The target is an energy transducer TonB family protein from Pseudomonadota.

Target sequence: MVKIQIRLLVGLDGQVESVEILNNKIPDLGFKEEAVKAIKKMTFKPIIYQGQNIKMYFKKTVIFQY

Starting antibody Fv, numbered sequentially along each chain: VH: QVQLVQSGAEVKKPGSSVKVSCKASGGALVRGPLSWVRQAPGQGLEWMGWIVSFLGKKNYAQKFQGRVIITADESSNTAYMELNSLKSEDTAVYYCAKWGLDPVSDDDDNFIAAFDIWGQGTMVTVSS VL: DIVLTQTPLSLPVSLGDQASISCRSSQSLLDSDGDDFLHWYLQKPGQSPKLLIYKVSNRYSGVPDRFSGSGSGTDFTLKISRVEAEDLGVYFCSQWDSSGRVTFGAGTKLELK

All structures and outcomes here are computed, so every statement about binding rests on a prediction rather than a measurement.

## Mutant 1

The starting design, which is the first lead, receives heavy P33V/A114G and light G100S. Heavy Pro33 lies against target Leu29, Phe31 and Tyr66, light Gly100 grazes target Asp28, and heavy Ala114 makes no consistent contact. The mutant scores below the starting design. It cannot be placed reliably on the target, so a poorer fit without the proline ring is only a possible explanation.

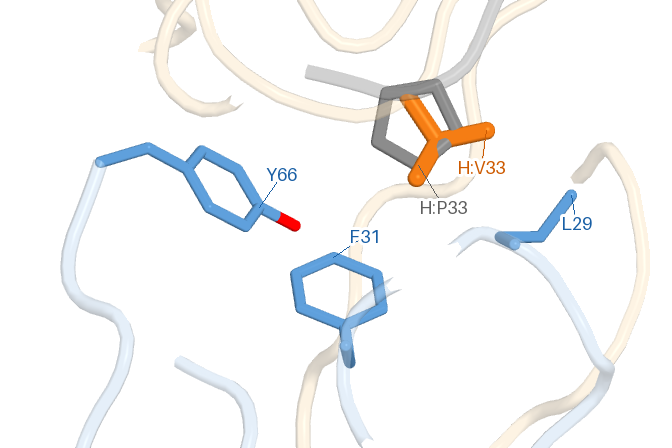
Heavy P33V beside target Leu29, Phe31 and Tyr66, with the old side chain gray, the new one orange and target residues blue. Only one of the repeated predictions is pictured each time, with dashes for its possible hydrogen bonds; only those that persist from model to model count as bonds in the text.

## Mutant 2

Heavy F111D is paired with light S98N. Heavy Phe111 rests on target Val2, Ile26 and Pro27, while light Ser98 just reaches target Asp28. Predicted binding is essentially unchanged, and the starting design stays. The modelled arrangement is too uncertain to explain why a charge in place of the aromatic ring costs so little.

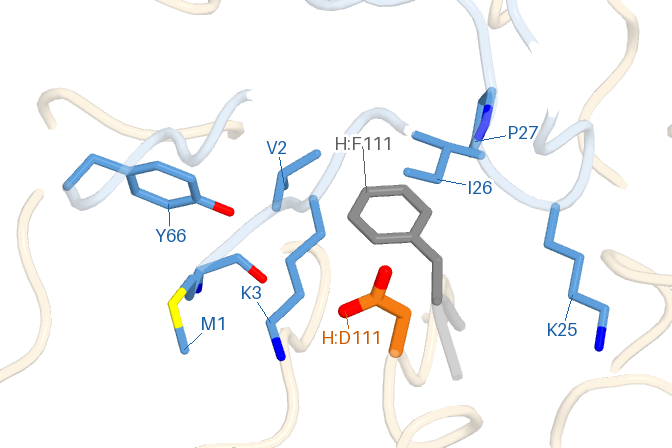
Heavy F111D with nearby target residues, including Val2, Ile26 and Pro27.

## Mutant 3

Heavy G32Y/K57L/W99V alters every heavy-chain binding loop. Heavy Gly32 brushes target Tyr66, heavy Lys57 forms salt bridges with target Glu33 and Glu34, and heavy Trp99 contacts target Leu29. The combination is predicted to diminish binding. No dependable structure emerges, but leucine cannot pair with the glutamates, which may contribute.

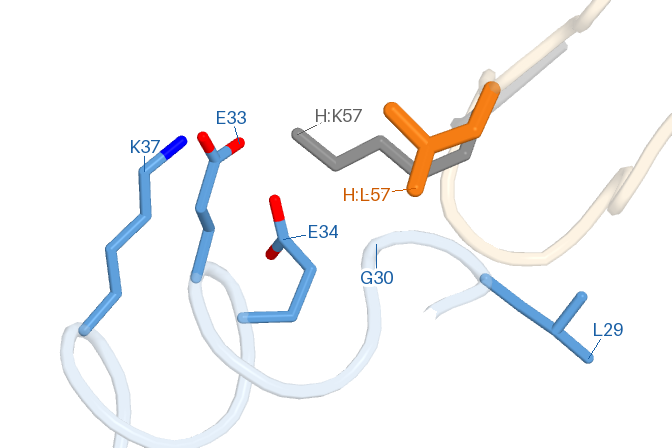
Heavy K57L near target Glu33, Glu34 and Lys37.

## Mutant 4

Heavy P33T/W50F changes two residues that meet target Leu29, with the proline also touching target Phe31 and Tyr66. This pair is disfavored by the calculation. Its contacts are unresolved, although a more polar threonine and a smaller aromatic ring could leave the target leucine less well enclosed.

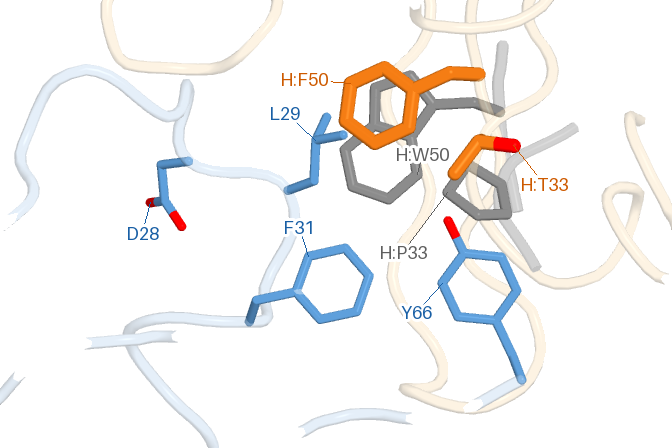
Heavy P33T/W50F with target Asp28, Leu29, Phe31 and Tyr66.

## Mutant 5

Heavy L29S/F54I is combined with light W96F. Heavy Leu29 skims target Tyr66, heavy Phe54 sits against target Phe31, Phe64 and Tyr66, and light Trp96 contacts target Leu29. The mutant is predicted to bind far more tightly and becomes the current lead.

Heavy Ser29 and Ile54 keep their predecessors' partners, while light Phe96 spans target Pro27, Asp28 and Leu29. Heavy Val52, Lys57 and Leu101 gain contacts with target Phe31, Gly30 and Val2, respectively, and heavy Phe111 leaves target Pro27. Smaller side chains may let the surfaces settle closer together, though no single mutation can be credited.

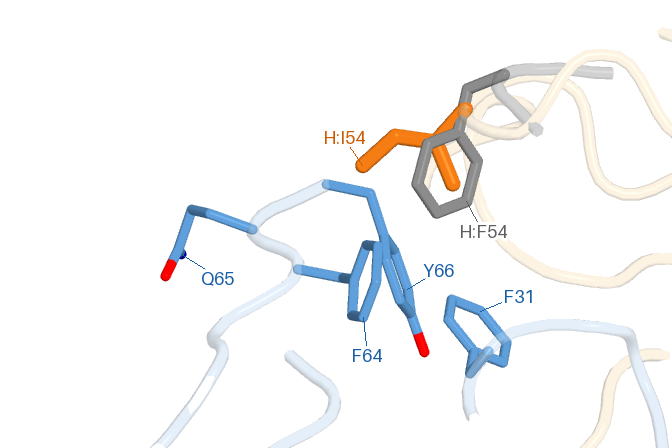
Heavy F54I beside target Phe31, Phe64, Gln65 and Tyr66.

## Mutant 6

Heavy A28I/P33V replaces an alanine with no stable target contact and the proline that meets target Leu29, Phe31 and Tyr66. The change is computed to be unfavorable. Heavy Ile28 finds no partner, and heavy Val33 loses target Tyr66. The hydrogen bond from heavy Arg31 to the target Gln65 backbone also disappears, as does the contact of heavy Leu101 with target Val2. Proline's rigidity may help hold its loop against the target's C-terminal end.

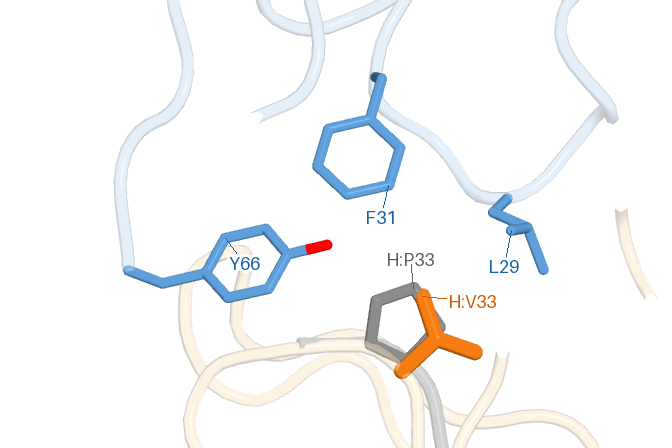
Heavy P33V with target Leu29, Phe31 and Tyr66.

## Mutant 7

Heavy I54V/L55E changes neighbors that both touch target Phe31 and Phe64. The isoleucine also meets target Tyr66, and the leucine target Gly30 and Glu34. The mutant scores far below the current lead, and its position on the target is uncertain. Valine offers less nonpolar surface, and the new glutamate would plausibly suffer both from burial and from repulsion by target Glu34.

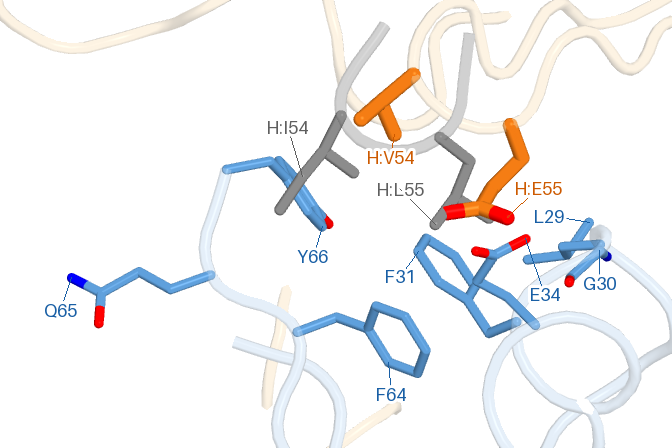
Heavy I54V/L55E near target Phe31, Glu34, Phe64 and Tyr66.

## Mutant 8

Heavy L55Y/A113G accompanies light V56A. Heavy Leu55 lies among target Gly30, Phe31, Glu34 and Phe64, heavy Ala113 touches target Pro27, and light Val56 has no regular partner on the target. These mutations are predicted to diminish binding sharply. Without a trustworthy model of the complex, the reasons are tentative: tyrosine may be too bulky for the leucine's site, and glycine removes the methyl group that meets the target proline.

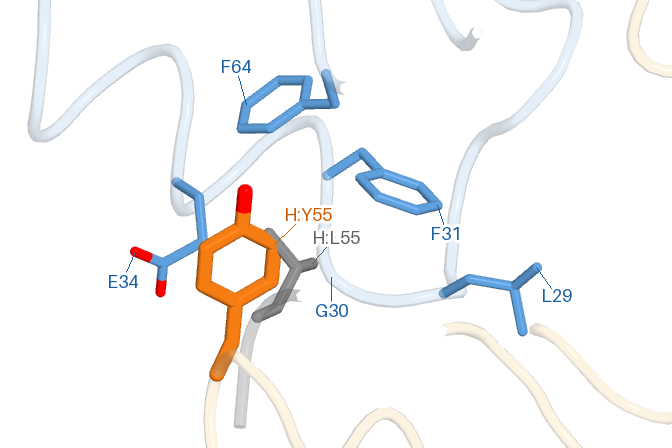
Heavy L55Y near target Gly30, Phe31, Glu34 and Phe64.

## Mutant 9

This mutant carries heavy S29R/P33V and light S98N. Heavy Ser29 and light Ser98 make glancing contact with target Tyr66 and Asp28, respectively, and heavy Pro33 adjoins target Leu29, Phe31 and Tyr66. The set is strongly disfavored by the calculation, and no clear binding geometry results. A long, charged arginine may compound the loss of proline in the same loop.

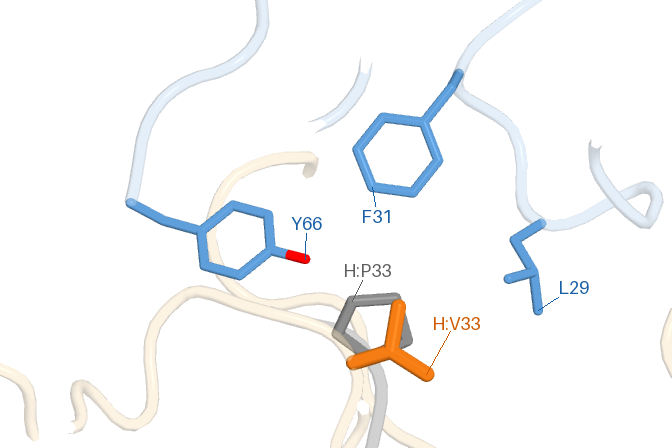
Heavy P33V shown with target Leu29, Phe31 and Tyr66.

## Mutant 10

Heavy L55K comes with light D97H. Heavy Leu55 contacts target Gly30, Phe31, Glu34 and Phe64, whereas light Asp97 has no persistent contact. The mutant is predicted to bind much more weakly, and its new contacts cannot be assigned. Although lysine could in principle pair with target Glu34, covering the two target phenylalanines with a nonpolar side chain probably matters more.

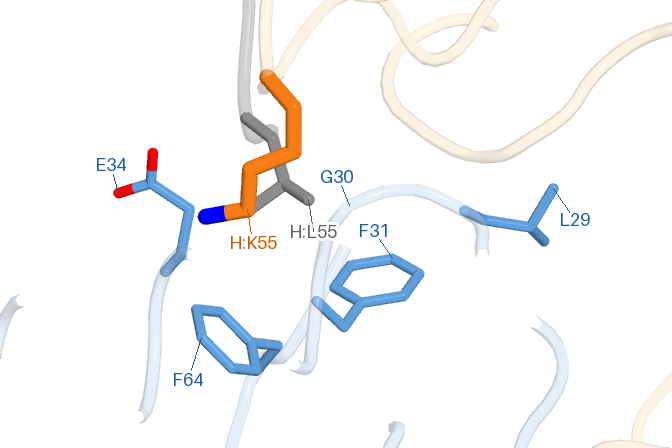
Heavy L55K beside target Gly30, Phe31, Glu34 and Phe64.

## Mutant 11

Heavy P33V/V52N is joined by light S98N. Heavy Pro33 touches target Leu29, Phe31 and Tyr66, heavy Val52 also meets target Phe31, and light Ser98 grazes target Asp28. The result scores below the current lead.

Heavy Val33 retains nonpolar contact only with target Leu29, but its backbone hydrogen-bonds to target Tyr66, as does that of heavy Trp99. Heavy Asn52 stays against target Phe31 and bonds to the target Leu29 backbone, while light Asn98 remains peripheral. Heavy Leu101 trades target Val2 for Tyr66, and heavy Lys57 loses target Gly30. The added hydrogen bonds apparently do not repay the lost packing.

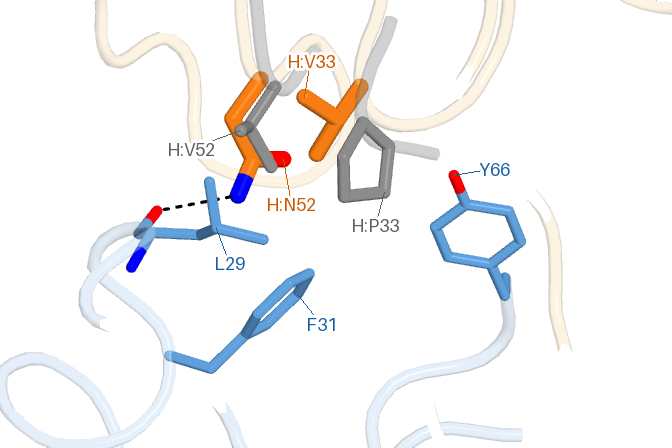
Heavy P33V/V52N with target Leu29, Phe31 and Tyr66.

## Mutant 12

Heavy W99I/L101I replaces the tryptophan next to target Leu29 and the leucine next to target Val2 and Pro27. The pair is computed to be roughly neutral and is not retained. Heavy Ile99 still meets target Leu29, heavy Ile101 shifts to target Met1, and light Phe96 loses target Asp28. Heavy Phe111 gains target Val2, Pro27 and Leu29, suggesting that nonpolar residues in this loop can compensate for one another.

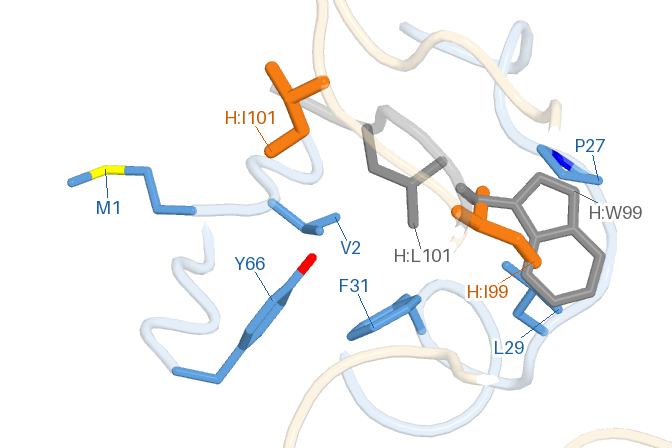
Heavy W99I/L101I near target Met1, Val2, Pro27 and Leu29.

## Mutant 13

Heavy D108Y is combined with light D33F/F37W. Heavy Asp108 only brushes target Gln5 and Asn23, light Asp33 hydrogen-bonds to target Asn24, and light Phe37 lies along target Lys25, Ile26 and Pro27. The mutant is predicted to bind more weakly.

Heavy Tyr108 contacts target Lys3 and Gln5 and makes a backbone hydrogen bond to target Asn23, while heavy Phe111 gains target Pro27 and Leu29. However, light Phe33 touches target Asn24 without a hydrogen bond, light Trp37 loses target Ile26, and heavy Leu101 loses target Val2. These losses may outweigh the added aromatic surface.

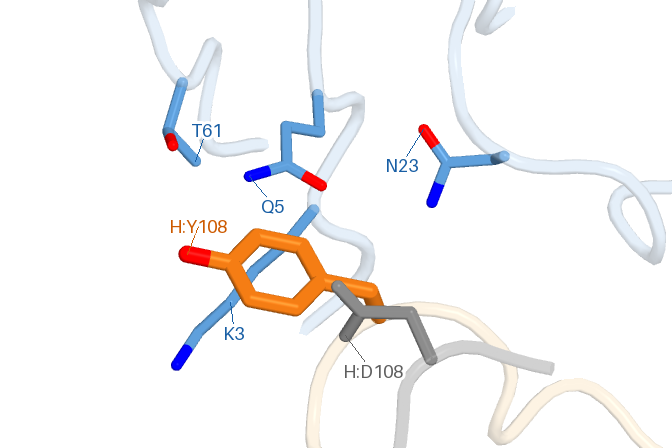
Heavy D108Y with target Lys3, Gln5, Asn23 and Thr61.

## Mutant 14

Heavy W99M/F111Y changes the tryptophan against target Leu29 and the phenylalanine against target Ile26. The pair is predicted to boost binding, and this mutant becomes the current lead.

Heavy Met99 contacts target Pro27. Heavy Tyr111 touches target Val2 and Ile26 and hydrogen-bonds to the target Lys3 backbone, while heavy Asp109 gains target Asn23. Tyrosine plausibly adds a polar anchor on the target strand while preserving the ring's packing, although its effect is not separated from that of the flexible methionine.

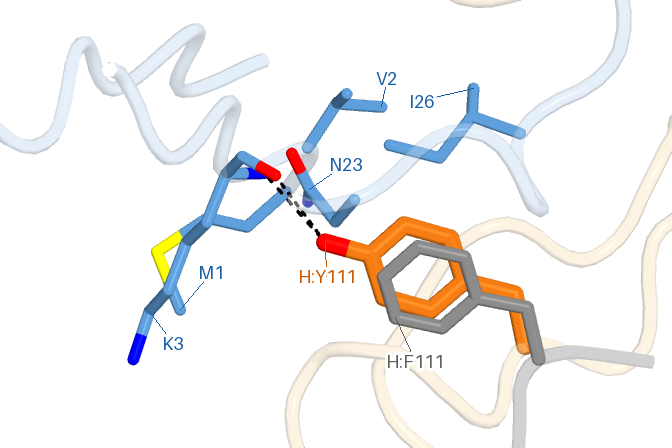
Heavy F111Y near target Val2, Lys3, Asn23 and Ile26.

## Mutant 15

The mutations are heavy S29F/V52I/K57Q. In the current lead, heavy Ser29 rests against target Tyr66, and heavy Val52 against target Leu29 and Phe31. Heavy Lys57 touches target Gly30 and forms a salt bridge with target Glu34. The combination is computed to be highly unfavorable.

Heavy Ile52 keeps the valine's partners, but heavy Phe29 has no lasting contact, and heavy Gln57 only skims target Leu29, Gly30 and Glu34. Losing the salt bridge and the serine's contact probably contributes.

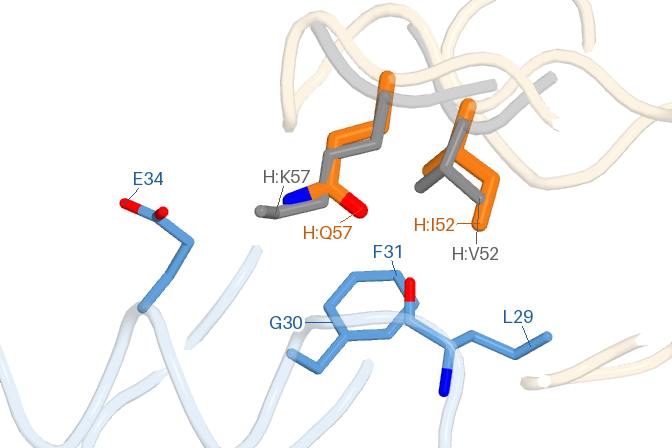
Heavy V52I/K57Q with target Leu29, Gly30, Phe31 and Glu34.

## Mutant 16

Heavy G32L/V52W/D102F enlarges three residues. Heavy Gly32 lies at the edge of target Tyr66, heavy Val52 contacts target Leu29 and Phe31, and heavy Asp102 hydrogen-bonds to the target Met1 backbone. The mutant scores far below the current lead and has no well-defined placement. Tryptophan may crowd a site that accommodates valine, and the phenylalanine side chain cannot supply the aspartate's hydrogen bond.

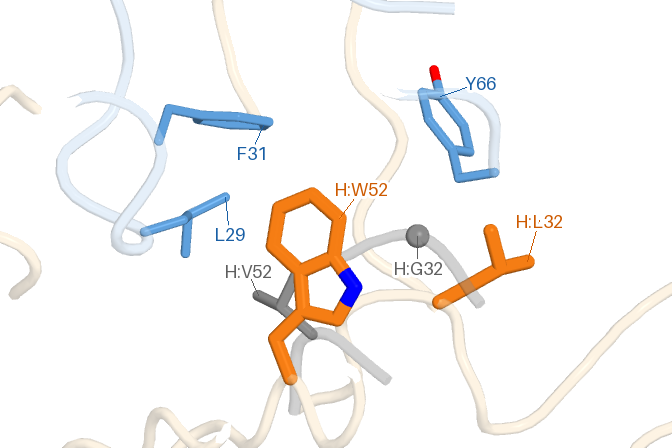
Heavy G32L/V52W beside target Leu29, Phe31 and Tyr66.

## Mutant 17

Light D33N/D35N/D36T neutralizes three acidic residues in one loop. Light Asp33 now only grazes target Asn24, light Asp35 forms a salt bridge with target Lys25, and light Asp36 has no consistent contact. The set is favored by the calculation and is carried forward.

Light Asn33 settles against target Asn24. Light Asn35 gives up the salt bridge but still touches target Lys25 and hydrogen-bonds to the target Asn24 backbone, while light Thr36 remains unengaged. Unlike aspartate, asparagine can donate a side-chain hydrogen bond, and it sheds water more easily, which may suit this stretch of target backbone.

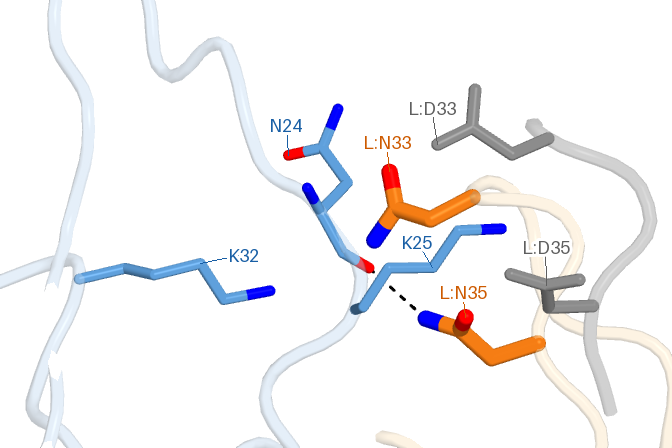
Light D33N/D35N with target Asn24, Lys25 and Lys32.

## Final design

Mutant 17 is the best design overall, carrying heavy L29S/F54I/W99M/F111Y and light D33N/D35N/D36T/W96F. It is predicted to bind far more tightly than the starting design, with moderate confidence in the modelled interface.

Final sequence: VH: QVQLVQSGAEVKKPGSSVKVSCKASGGASVRGPLSWVRQAPGQGLEWMGWIVSILGKKNYAQKFQGRVIITADESSNTAYMELNSLKSEDTAVYYCAKMGLDPVSDDDDNYIAAFDIWGQGTMVTVSS VL: DIVLTQTPLSLPVSLGDQASISCRSSQSLLDSNGNTFLHWYLQKPGQSPKLLIYKVSNRYSGVPDRFSGSGSGTDFTLKISRVEAEDLGVYFCSQFDSSGRVTFGAGTKLELK

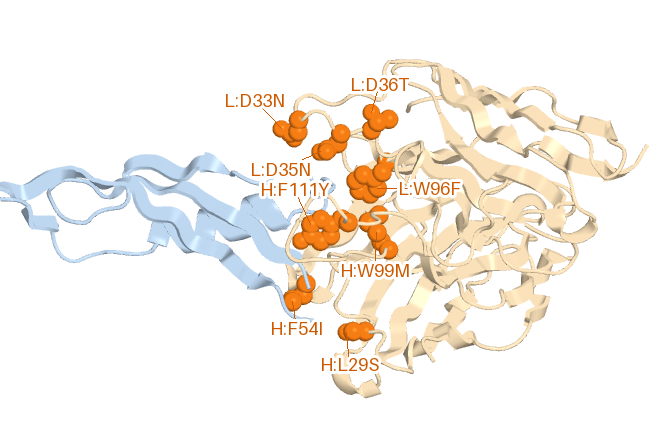
The final complex, with the target pale blue, the binder pale orange and side chains that differ from the start as orange spheres.

## What the predictions favor

Because every mutant combines mutations, preferences at single positions are inferences. The predictions favor a nonpolar core of moderately sized side chains: heavy Pro33, Val52, Ile54 and Leu55 cover target Leu29, Phe31, Phe64 and Tyr66. Heavy Trp50, Leu101 and Ala113 and light Phe37 and Phe96 extend this surface around the target loop from Pro27 to Leu29.

Around the core, they favor polar groups with specific partners. Positively charged heavy Lys57 pairs with target Glu34. Heavy Arg31, Asp102 and Tyr111 hydrogen-bond to the target backbone at Gln65, Met1 and Lys3, respectively, and neutral amides at light 33 and 35 suit target Asn24 and Lys25. Heavy 29 appears best kept small, while heavy 99 accepts nonpolar residues smaller than tryptophan.

The changes to avoid, all seen only in disfavored combinations, are replacing heavy Pro33, placing a charge or tyrosine at heavy 55, removing the charge at heavy 57, and adding large side chains at heavy 29, 32 or 52. New contacts do not reliably improve predicted binding when they displace existing ones.